Nanobody design against bacterial Neuromedin U

Target sequence: MSRFHSGTLAGILALVLLNAASAQAQDGNLAQQAQNPIANLISVPFQNNTNFNVGPYDNDQNILNIQPVIPFKLNEDWNLVTRWILPVVYQPAVYQGDESDFGLGNFNPSFFFVNQVSPTLMIGAGPTFLLPTATDNSLGPEKWGAGPTAAIVWTPSKWVVGALVNNIWSFAGDGSDPDVNAFLFQYFVNYNLKNGWYLTSAPIITANWEAPSDDQWTLPFGGGVGRVFNIGSQPVNMSLQAYDNVITPQNGPDWQARFQIQLLFPTGG

Starting nanobody, numbered sequentially along the chain: QVQLQESGGGLVQAGGSLRLSCAASGNKSVFKDMGWYRQAPGKEREFVAAIEYDGDADYADSVKGRFTISRDNAKNTVYLQMNSLKPEDTAVYYCASGYRQYWGQGTQVTVSS

A model of the two together, with the target as the first chain:
Amino acid sequence: MSRFHSGTLAGILALVLLNAASAQAQDGNLAQQAQNPIANLISVPFQNNTNFNVGPYDNDQNILNIQPVIPFKLNEDWNLVTRWILPVVYQPAVYQGDESDFGLGNFNPSFFFVNQVSPTLMIGAGPTFLLPTATDNSLGPEKWGAGPTAAIVWTPSKWVVGALVNNIWSFAGDGSDPDVNAFLFQYFVNYNLKNGWYLTSAPIITANWEAPSDDQWTLPFGGGVGRVFNIGSQPVNMSLQAYDNVITPQNGPDWQARFQIQLLFPTGG
Amino acid sequence: QVQLQESGGGLVQAGGSLRLSCAASGNKSVFKDMGWYRQAPGKEREFVAAIEYDGDADYADSVKGRFTISRDNAKNTVYLQMNSLKPEDTAVYYCASGYRQYWGQGTQVTVSS
């Protein structure tokens, strides 16, 4: 089941990217907005992450994040950017006797108060939350969590460079479930090419502070390629990335692939 | 509100020069990437030149070596210096910013032989 789904999804995604090469390209400005997680741009990313060789049976985990981004203008220099992450998870059996599961993970809304420091530099910070929406304990603990999140984005010329950091601590929920104390740091480097193409590296570095000290960190390294273009009148951003987990917990994945399709809703002048 | 105001168009003889200006107002992100497009009667709007906030500029092949785009970040103004003008440069010239989300009203440039 999981290998059929992973191979089929990768094959479909590759075919979509190949067909996108014949579509009408967008200019680089929309690409820079699409690459910026706190941009003043309404968008809906569908980000599929496949984590390969999880556990002693070398099974694959698939996580599709549906993550609308909705900005609200506060004044000339400030926006409130809301990001809503709903995971759809296929969790393979990790240990003998486990069953695979499919369903929703824990919902993760974030609120960034974003300041436009200069035409090419923005910073944002605010709260992030974890809601116990997982449809089974194998897909996420029944815990409520919160913490700070922050981002910085610099967009000189053809670049989009930045970082996003947060930590979430559980504060309520089922006492028999594990506590959440989770660190996330993502840096990203994007270089825009002609006709809406771009090179990208955006590894998501995580730590589970509740794990033993030798099993806390996942540190991926890699990158990929993407393109911003129109399908008919609809602007989209598609990308394909691969990462080797150069540090990973015992039984963590060896490597990961990320495919994203992001619907973009620019306001016209 | 974002506003782009062009000026400097007019009638000029072939081989002559004009300088267009575009003054921009709005939030800071409007001033990051600015550019010029043109549209001749009966033709599609085409790219002319663009300039980044840090001064990095790009040009259409048809105008390279003749047109120069520049910006004054203190005044939030972009200029297009058009030299060695040809009759085929006749068009309405539009200032644009962002993903072409914002446009000025346009300024007419007419090059007579």
């Amino acid at each position: 089941m999981s290998r059929f789904h992973s191979g089929t999804l990768a094959g479909i995604l590759a075919l979509v990217l190949l067909n996108a090469a014949s579509a009408q390209a967008q200019d680089g400005n929309l690409a820079q907005q699409a690459q910026n997680p706190i941009a003043n741009l309404i968008s809906v990313p569908f980000q599929n992450n496949t984590n390969f060789n999880v556990g002693p049976y070398d099974n694959d985990q698939n996580i599709l994040n549906i993550q609308p981004v909705i900005p609200f203008k506060l004044n000339e220099d400030w926006n409130l950017v809301t990001r809503w992450i709903l995971p759809v998870v296929y969790q393979p059996a990790v240990y003998q006797g486990d069953e695979s599961d499919f369903g929703l993970g824990n919902f993760n809304p974030s609120f960034f108060f974003v300041n436009q420091v200069s035409p090419t530099l923005m910073i944002g910070a605010g709260p992030t939350f974890l809601l116990p929406t997982a449809t089974d304990n194998s897909l996420g603990p029944e815990k409520w969590g919160a913490g700070p999140t922050a981002a910085i984005v610099w967009t000189p010329s053809k670049w989009v460079v930045g970082a996003l950091v947060n930590n979430i601590w559980s504060f309520a929920g089922d006492g028999s479930d594990p506590d959440v104390n989770a660190f996330l740091f993502q840096y990203f480097v994007n270089y825009n090419l002609k006709n809406g193409w771009y090179l990208t590296s955006a590894p998501i570095i995580t730590a589970n502070w509740e794990a033993p000290s030798d099993d806390q960190w996942t540190l991926p390294f890699g990158g990929g390629v993407g393109r911003v273009f129109n399908i008919g009148s609809q602007p989209v951003n598609m990308s394909l990335q691969a990462y080797d987990n150069v540090i990973t917990p015992q039984n963590g994945p060896d490597w990961q692939a990320r495919f994203q399709i992001q619907l973009l809703f620019p306001t016209g002048g | 509100q974002v506003q782009l105001q062009e000026s400097g168009g007019g009638l000029v003889q072939a081989g002559g020069s004009l300088r267009l200006s575009c003054a921009a107002s709005g939030n800071k992100s409007v001033f990051k990437d600015m550019g010029w497009y043109r549209q001749a009667p009966g033709k599609e709007r085409e790219f002319v030149a663009a300039i980044e906030y840090d001064g990095d500029a790009d040009y259409a092949d048809s105008v390279k070596g003749r047109f120069t785009i520049s910006r004054d970040n203190a005044k939030n103004t972009v200029y297009l210096q058009m030299n060695s003008l040809k009759p085929e440069d006749t068009a309405v010239y539009y200032c644009a910013s962002g993903y072409r989300q914002y446009w000025g009203q346009g300024t007419q440039v007419t090059v007579s032989s």

All structures and binding effects here are model predictions, and experiments might show something different.

1. S29A was predicted to strengthen binding. In the binder's CDR1, serine and alanine both rested against target Gln116, while binder Lys32 lost some packing with target Thr155. The contacts do not explain the gain, though the hydroxyl appeared dispensable. This variant became the parent sequence.

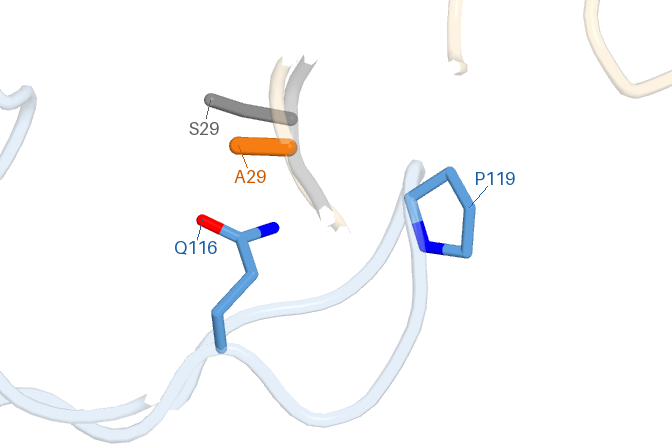
S29A near target Gln116 and Pro119, with the old side chain gray, the new one orange and target residues blue. These views use one predicted model apiece and draw its polar contacts as dashes; the text counts only contacts that most of the models share.

2. Y99F was expected to reduce affinity sharply. Tyr99, in CDR3, had lain against target Asn29, but with phenylalanine the binder could not be placed reliably. Only a hydroxyl was removed, which suggests that this polar helix favors a ring with a polar tip. The parent sequence was kept.

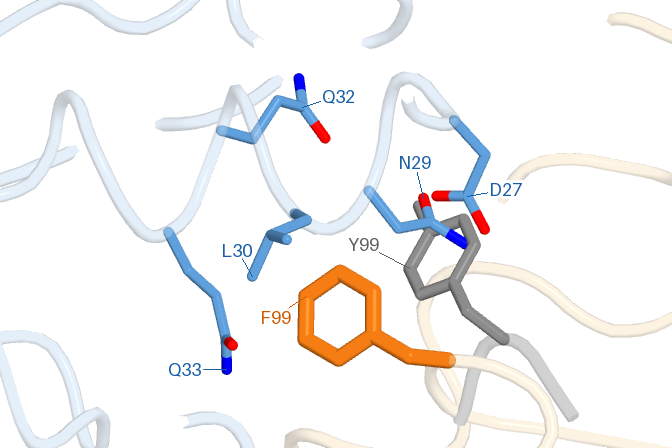
Y99F beside target Asp27, Asn29, Leu30, Gln32 and Gln33.

3. A29S+K32Y scored far below the parent sequence and was dropped. Binder Lys32, in CDR1, had hydrogen-bonded to target Gln32 and Thr155 and lain along Pro119 and Thr120. The variant had no dependable binding arrangement. Since the starting design accommodated Ser29, the likelier cause was a bulky ring replacing the flexible lysine.

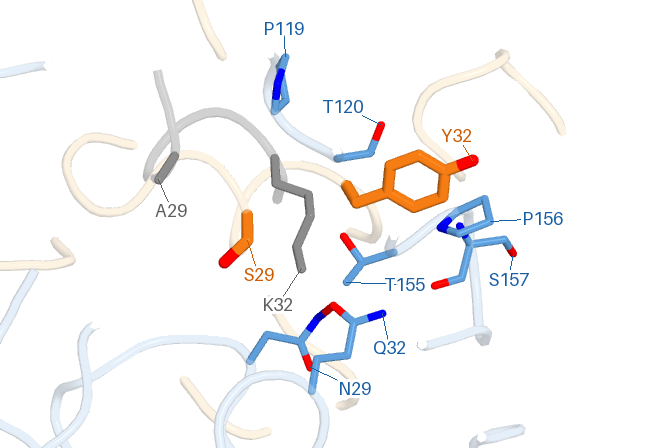
A29S+K32Y, with target Asn29, Gln32, Pro119, Thr120, Thr155, Pro156 and Ser157.

4. K32T was predicted to be harmless, but brought no gain and was not kept. Threonine lost the lysine's hydrogen bonds and touched target Gln116 and Pro119 as the binder shifted. A salt bridge to target Asp77 and two contacts with Ser157 disappeared. New contacts from binder Phe47, Tyr99 and Arg100 to target Asp27, Gln33 and Thr267, respectively, may have compensated.

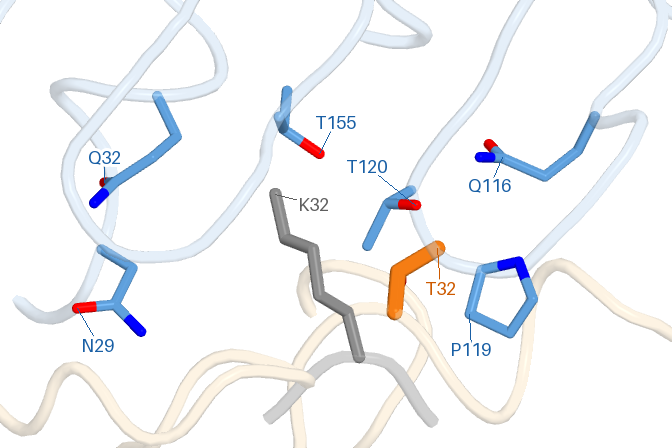
K32T among target Asn29, Gln32, Gln116, Pro119, Thr120 and Thr155.

5. With Y53W, predicted affinity stayed about the same. Either ring at this CDR2 position covered target Pro119 and Thr120, consistent with the way aromatic faces sit well against proline. Binder Lys32 gained contacts with target Thr155, while binder Glu52 lost touch with target Ser157. The parent sequence remained unchanged.

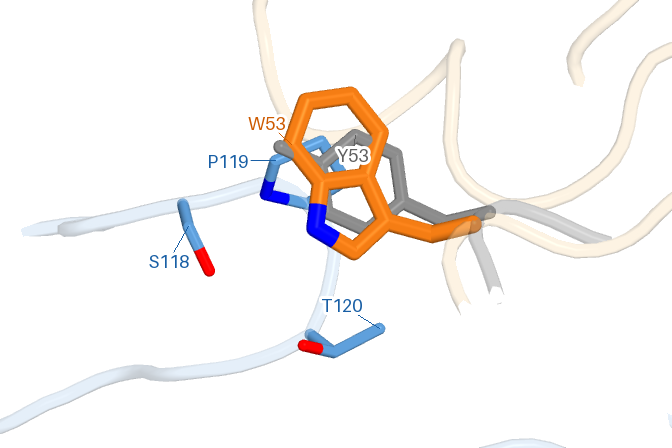
Y53W next to target Ser118, Pro119 and Thr120.

6. F31L+Q101S scored above the parent sequence. In CDR1, Leu31 only grazed target Pro119, as phenylalanine had. In CDR3, Ser101 brushed target Gly268 and Gly269, whereas glutamine had brushed Thr267. Binder Lys28 gained a hydrogen bond to the backbone of target Val117, so smaller side chains at the rim may have let CDR1 settle. Neither replacement could be credited alone, and both were carried forward.

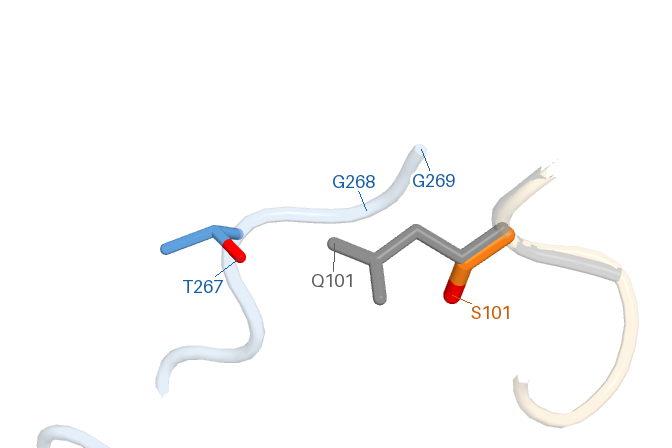
Q101S near target Thr267, Gly268 and Gly269.

7. G98R+Y99L+S101I was predicted to be very harmful and was discarded. In CDR3, Tyr99 had leaned on target Asn29, with Gly98 just reaching the same residue and Ser101 skimming the target's last glycines. No trustworthy complex emerged. Losing tyrosine might have been enough, as in variant 2, although arginine could also have crowded the helix.

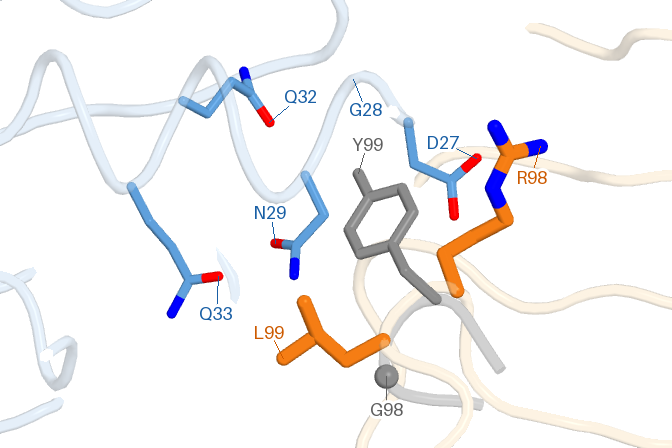
G98R and Y99L laid onto the parent's pose, with target Asp27, Gly28, Asn29, Gln32 and Gln33.

8. Predicted affinity decreased with K28R+A57T. In CDR1, Lys28 had hydrogen-bonded to the backbone of target Gln116 and Val117 and lain along Gln116, Ser118 and Pro119. Arginine kept all this and added a salt bridge to target Asp77. Binder position 57, in CDR2, made no lasting target contact as either residue. The contacts did not account for the loss, and the pair was set aside.

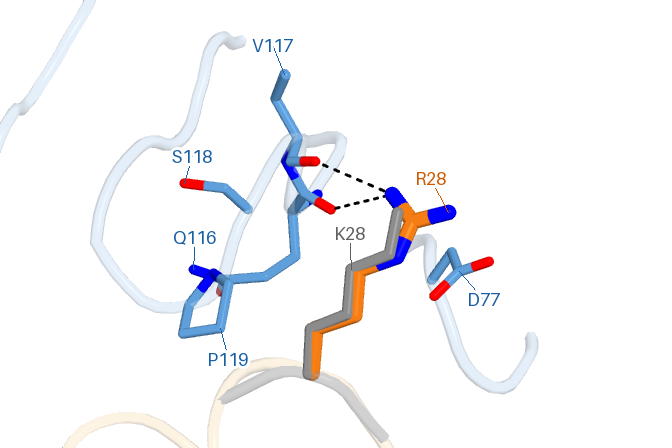
K28R with target Asp77, Gln116, Val117, Ser118 and Pro119.

9. K28R+D33E+Y53W was expected to enhance affinity, and all three replacements entered the parent sequence. Arg28 engaged target Asp77 through a salt bridge and a backbone hydrogen bond, keeping Gln116 and Ser118 but giving up Val117 and Pro119. Trp53 covered target Pro119 and Thr120 as tyrosine had, and binder Lys32 gained packing with target Thr155. Position 33, in CDR1, had no stable target contact before or after. Arginine suits an acidic partner, but it had also appeared in variant 8, and Y53W alone had been neutral, so the gain could be assigned only to the combination.

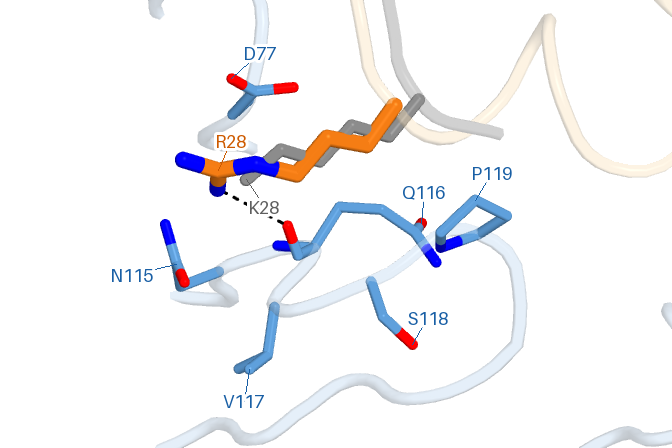
K28R beside target Asp77, Asn115, Gln116, Val117, Ser118 and Pro119.

10. N27Q+Y99F was predicted to weaken binding greatly and was not adopted. Asn27, in CDR1, had sat against target Glu76, and binder Tyr99 against target Asn29. The variant's position on the target was uncertain. Y99F alone had already had this effect, so little could be learned about the longer amide at position 27.

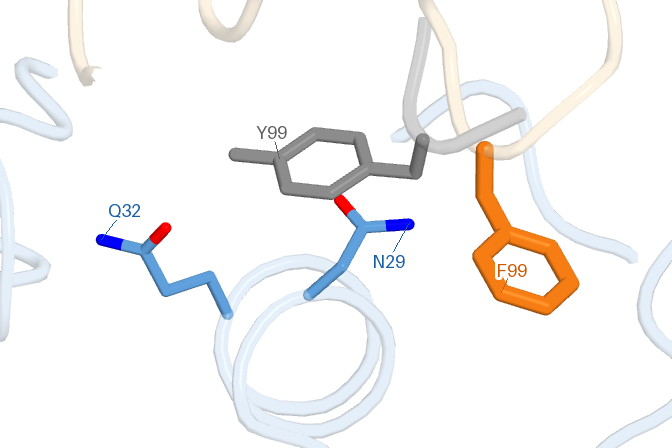
Y99F superimposed on the parent's pose, near target Asn29 and Gln32.

11. L31V+D54F+Y99T scored far below the parent sequence, which was retained. Asp54, in CDR2, had hydrogen-bonded to the backbone of target Ser157, something a phenylalanine side chain cannot do. The variant also lost the tyrosine facing target Asn29 and shortened a residue at the edge of Pro119. With no reliable complex to inspect, these effects could not be separated.

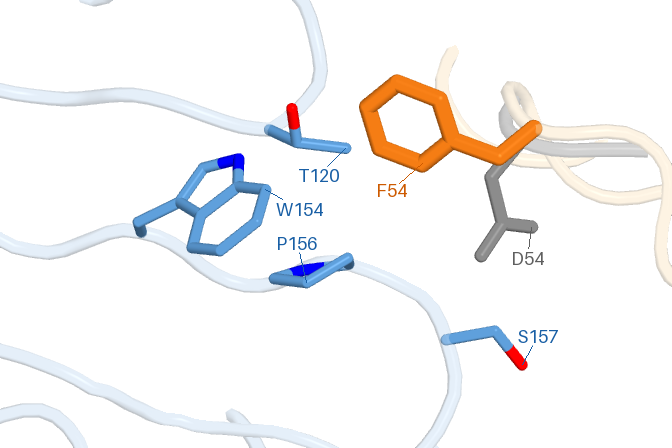
D54F overlaid on the parent's pose, with target Thr120, Trp154, Pro156 and Ser157.

12. Predicted affinity fell steeply with N27Y+A29K+K32N, which was rejected. These CDR1 positions had met target Glu76, Gln116 and the patch around Gln32 and Thr155, respectively, but the variant found no convincing placement. Larger residues at 27 and 29 may have crowded the interface. Asparagine probably lacked the lysine's reach, although variant 4 showed that a short residue at 32 could be tolerated.

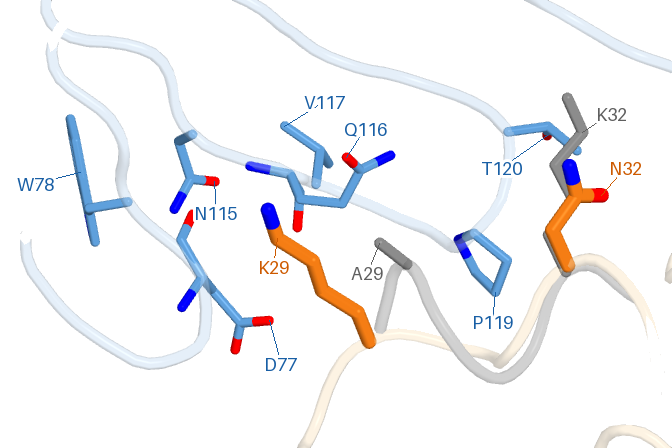
A29K and K32N laid onto the parent's pose, with target Asp77, Trp78, Asn115, Gln116, Val117, Pro119 and Thr120.

13. N27F+L31N+D54G was expected to reduce affinity severely and was also left behind. It put a hydrophobic ring where asparagine had met target Glu76, a polar group where leucine had grazed Pro119, and glycine where aspartate had bonded to Ser157. The complex could not be modelled with confidence, and any of the three might have contributed.

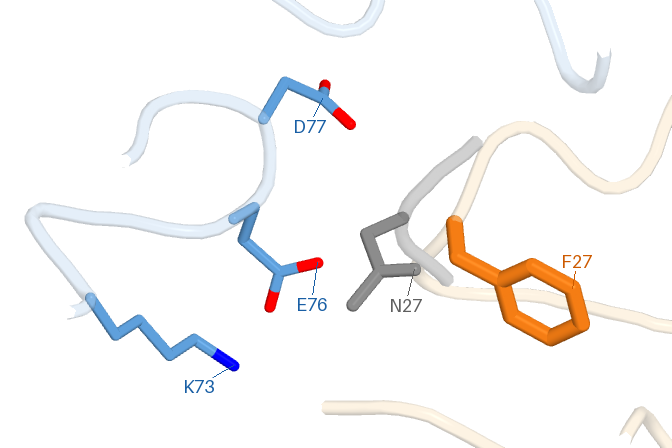
N27F superimposed on the parent's pose, beside target Lys73, Glu76 and Asp77.

14. D54L+D56S was predicted to be strongly harmful and was not kept. Both CDR2 aspartates had hydrogen-bonded to target Ser157, and Asp56 had also formed a salt bridge with target Lys158. No credible binding arrangement remained. Removing both negative charges probably cost the binder its hold on this loop, though their separate roles were not tested.

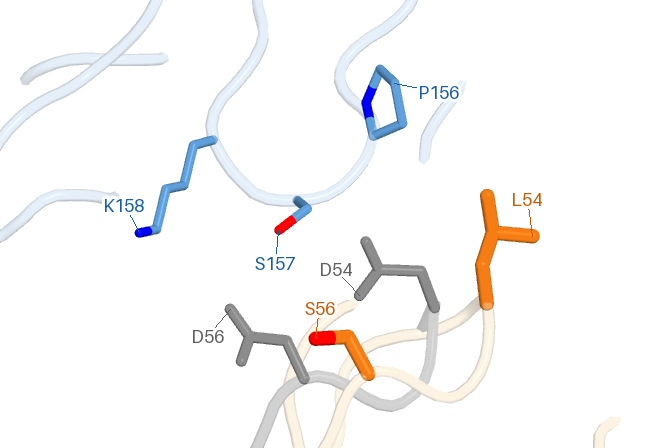
D54L+D56S near target Pro156, Ser157 and Lys158.

The best design was variant 9, carrying K28R+S29A+F31L+D33E+Y53W+Q101S. It scored far above the starting nanobody, and its interface was predicted with moderate confidence.

Final sequence: QVQLQESGGGLVQAGGSLRLSCAASGNRAVLKEMGWYRQAPGKEREFVAAIEWDGDADYADSVKGRFTISRDNAKNTVYLQMNSLKPEDTAVYYCASGYRSYWGQGTQVTVSS

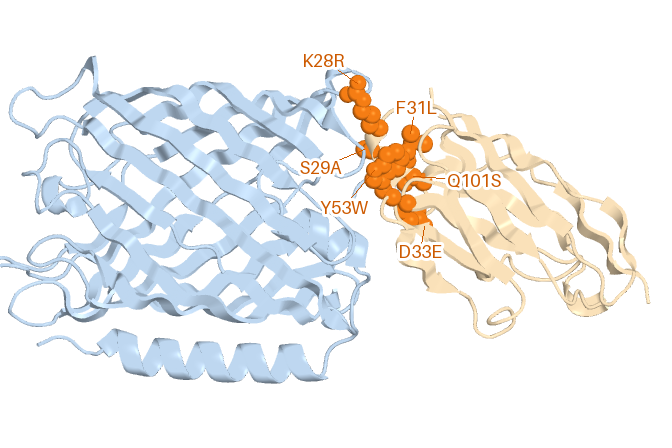
The final complex, with the target pale blue, the binder pale orange and side chains that differ from the start shown as orange spheres.

The predictions favored a largely polar interface shared among the three binder loops. In CDR1, they favored a long, basic side chain at 28 for target Asp77 and the strand around Gln116, with a small alanine at 29. Binder Lys32 linked target Gln32 and Thr155, though threonine did about as well in a shifted pose. In CDR2, the favored pattern was tyrosine or tryptophan at 53 over target Pro119 and Thr120, flanked on one side by Glu52 and on the other by Asp54 and Asp56, which met the loop bearing target Ser157 and Lys158. In CDR3, the predictions favored tyrosine at 99 against target Asn29.

The clearest thing to avoid was replacing Tyr99, where even phenylalanine was predicted to be very harmful. An aromatic ring at 32 and loss of the CDR2 aspartate pair were also disfavored. Every variant that altered binder Asn27 scored poorly too, but each carried other replacements, so that warning was less certain.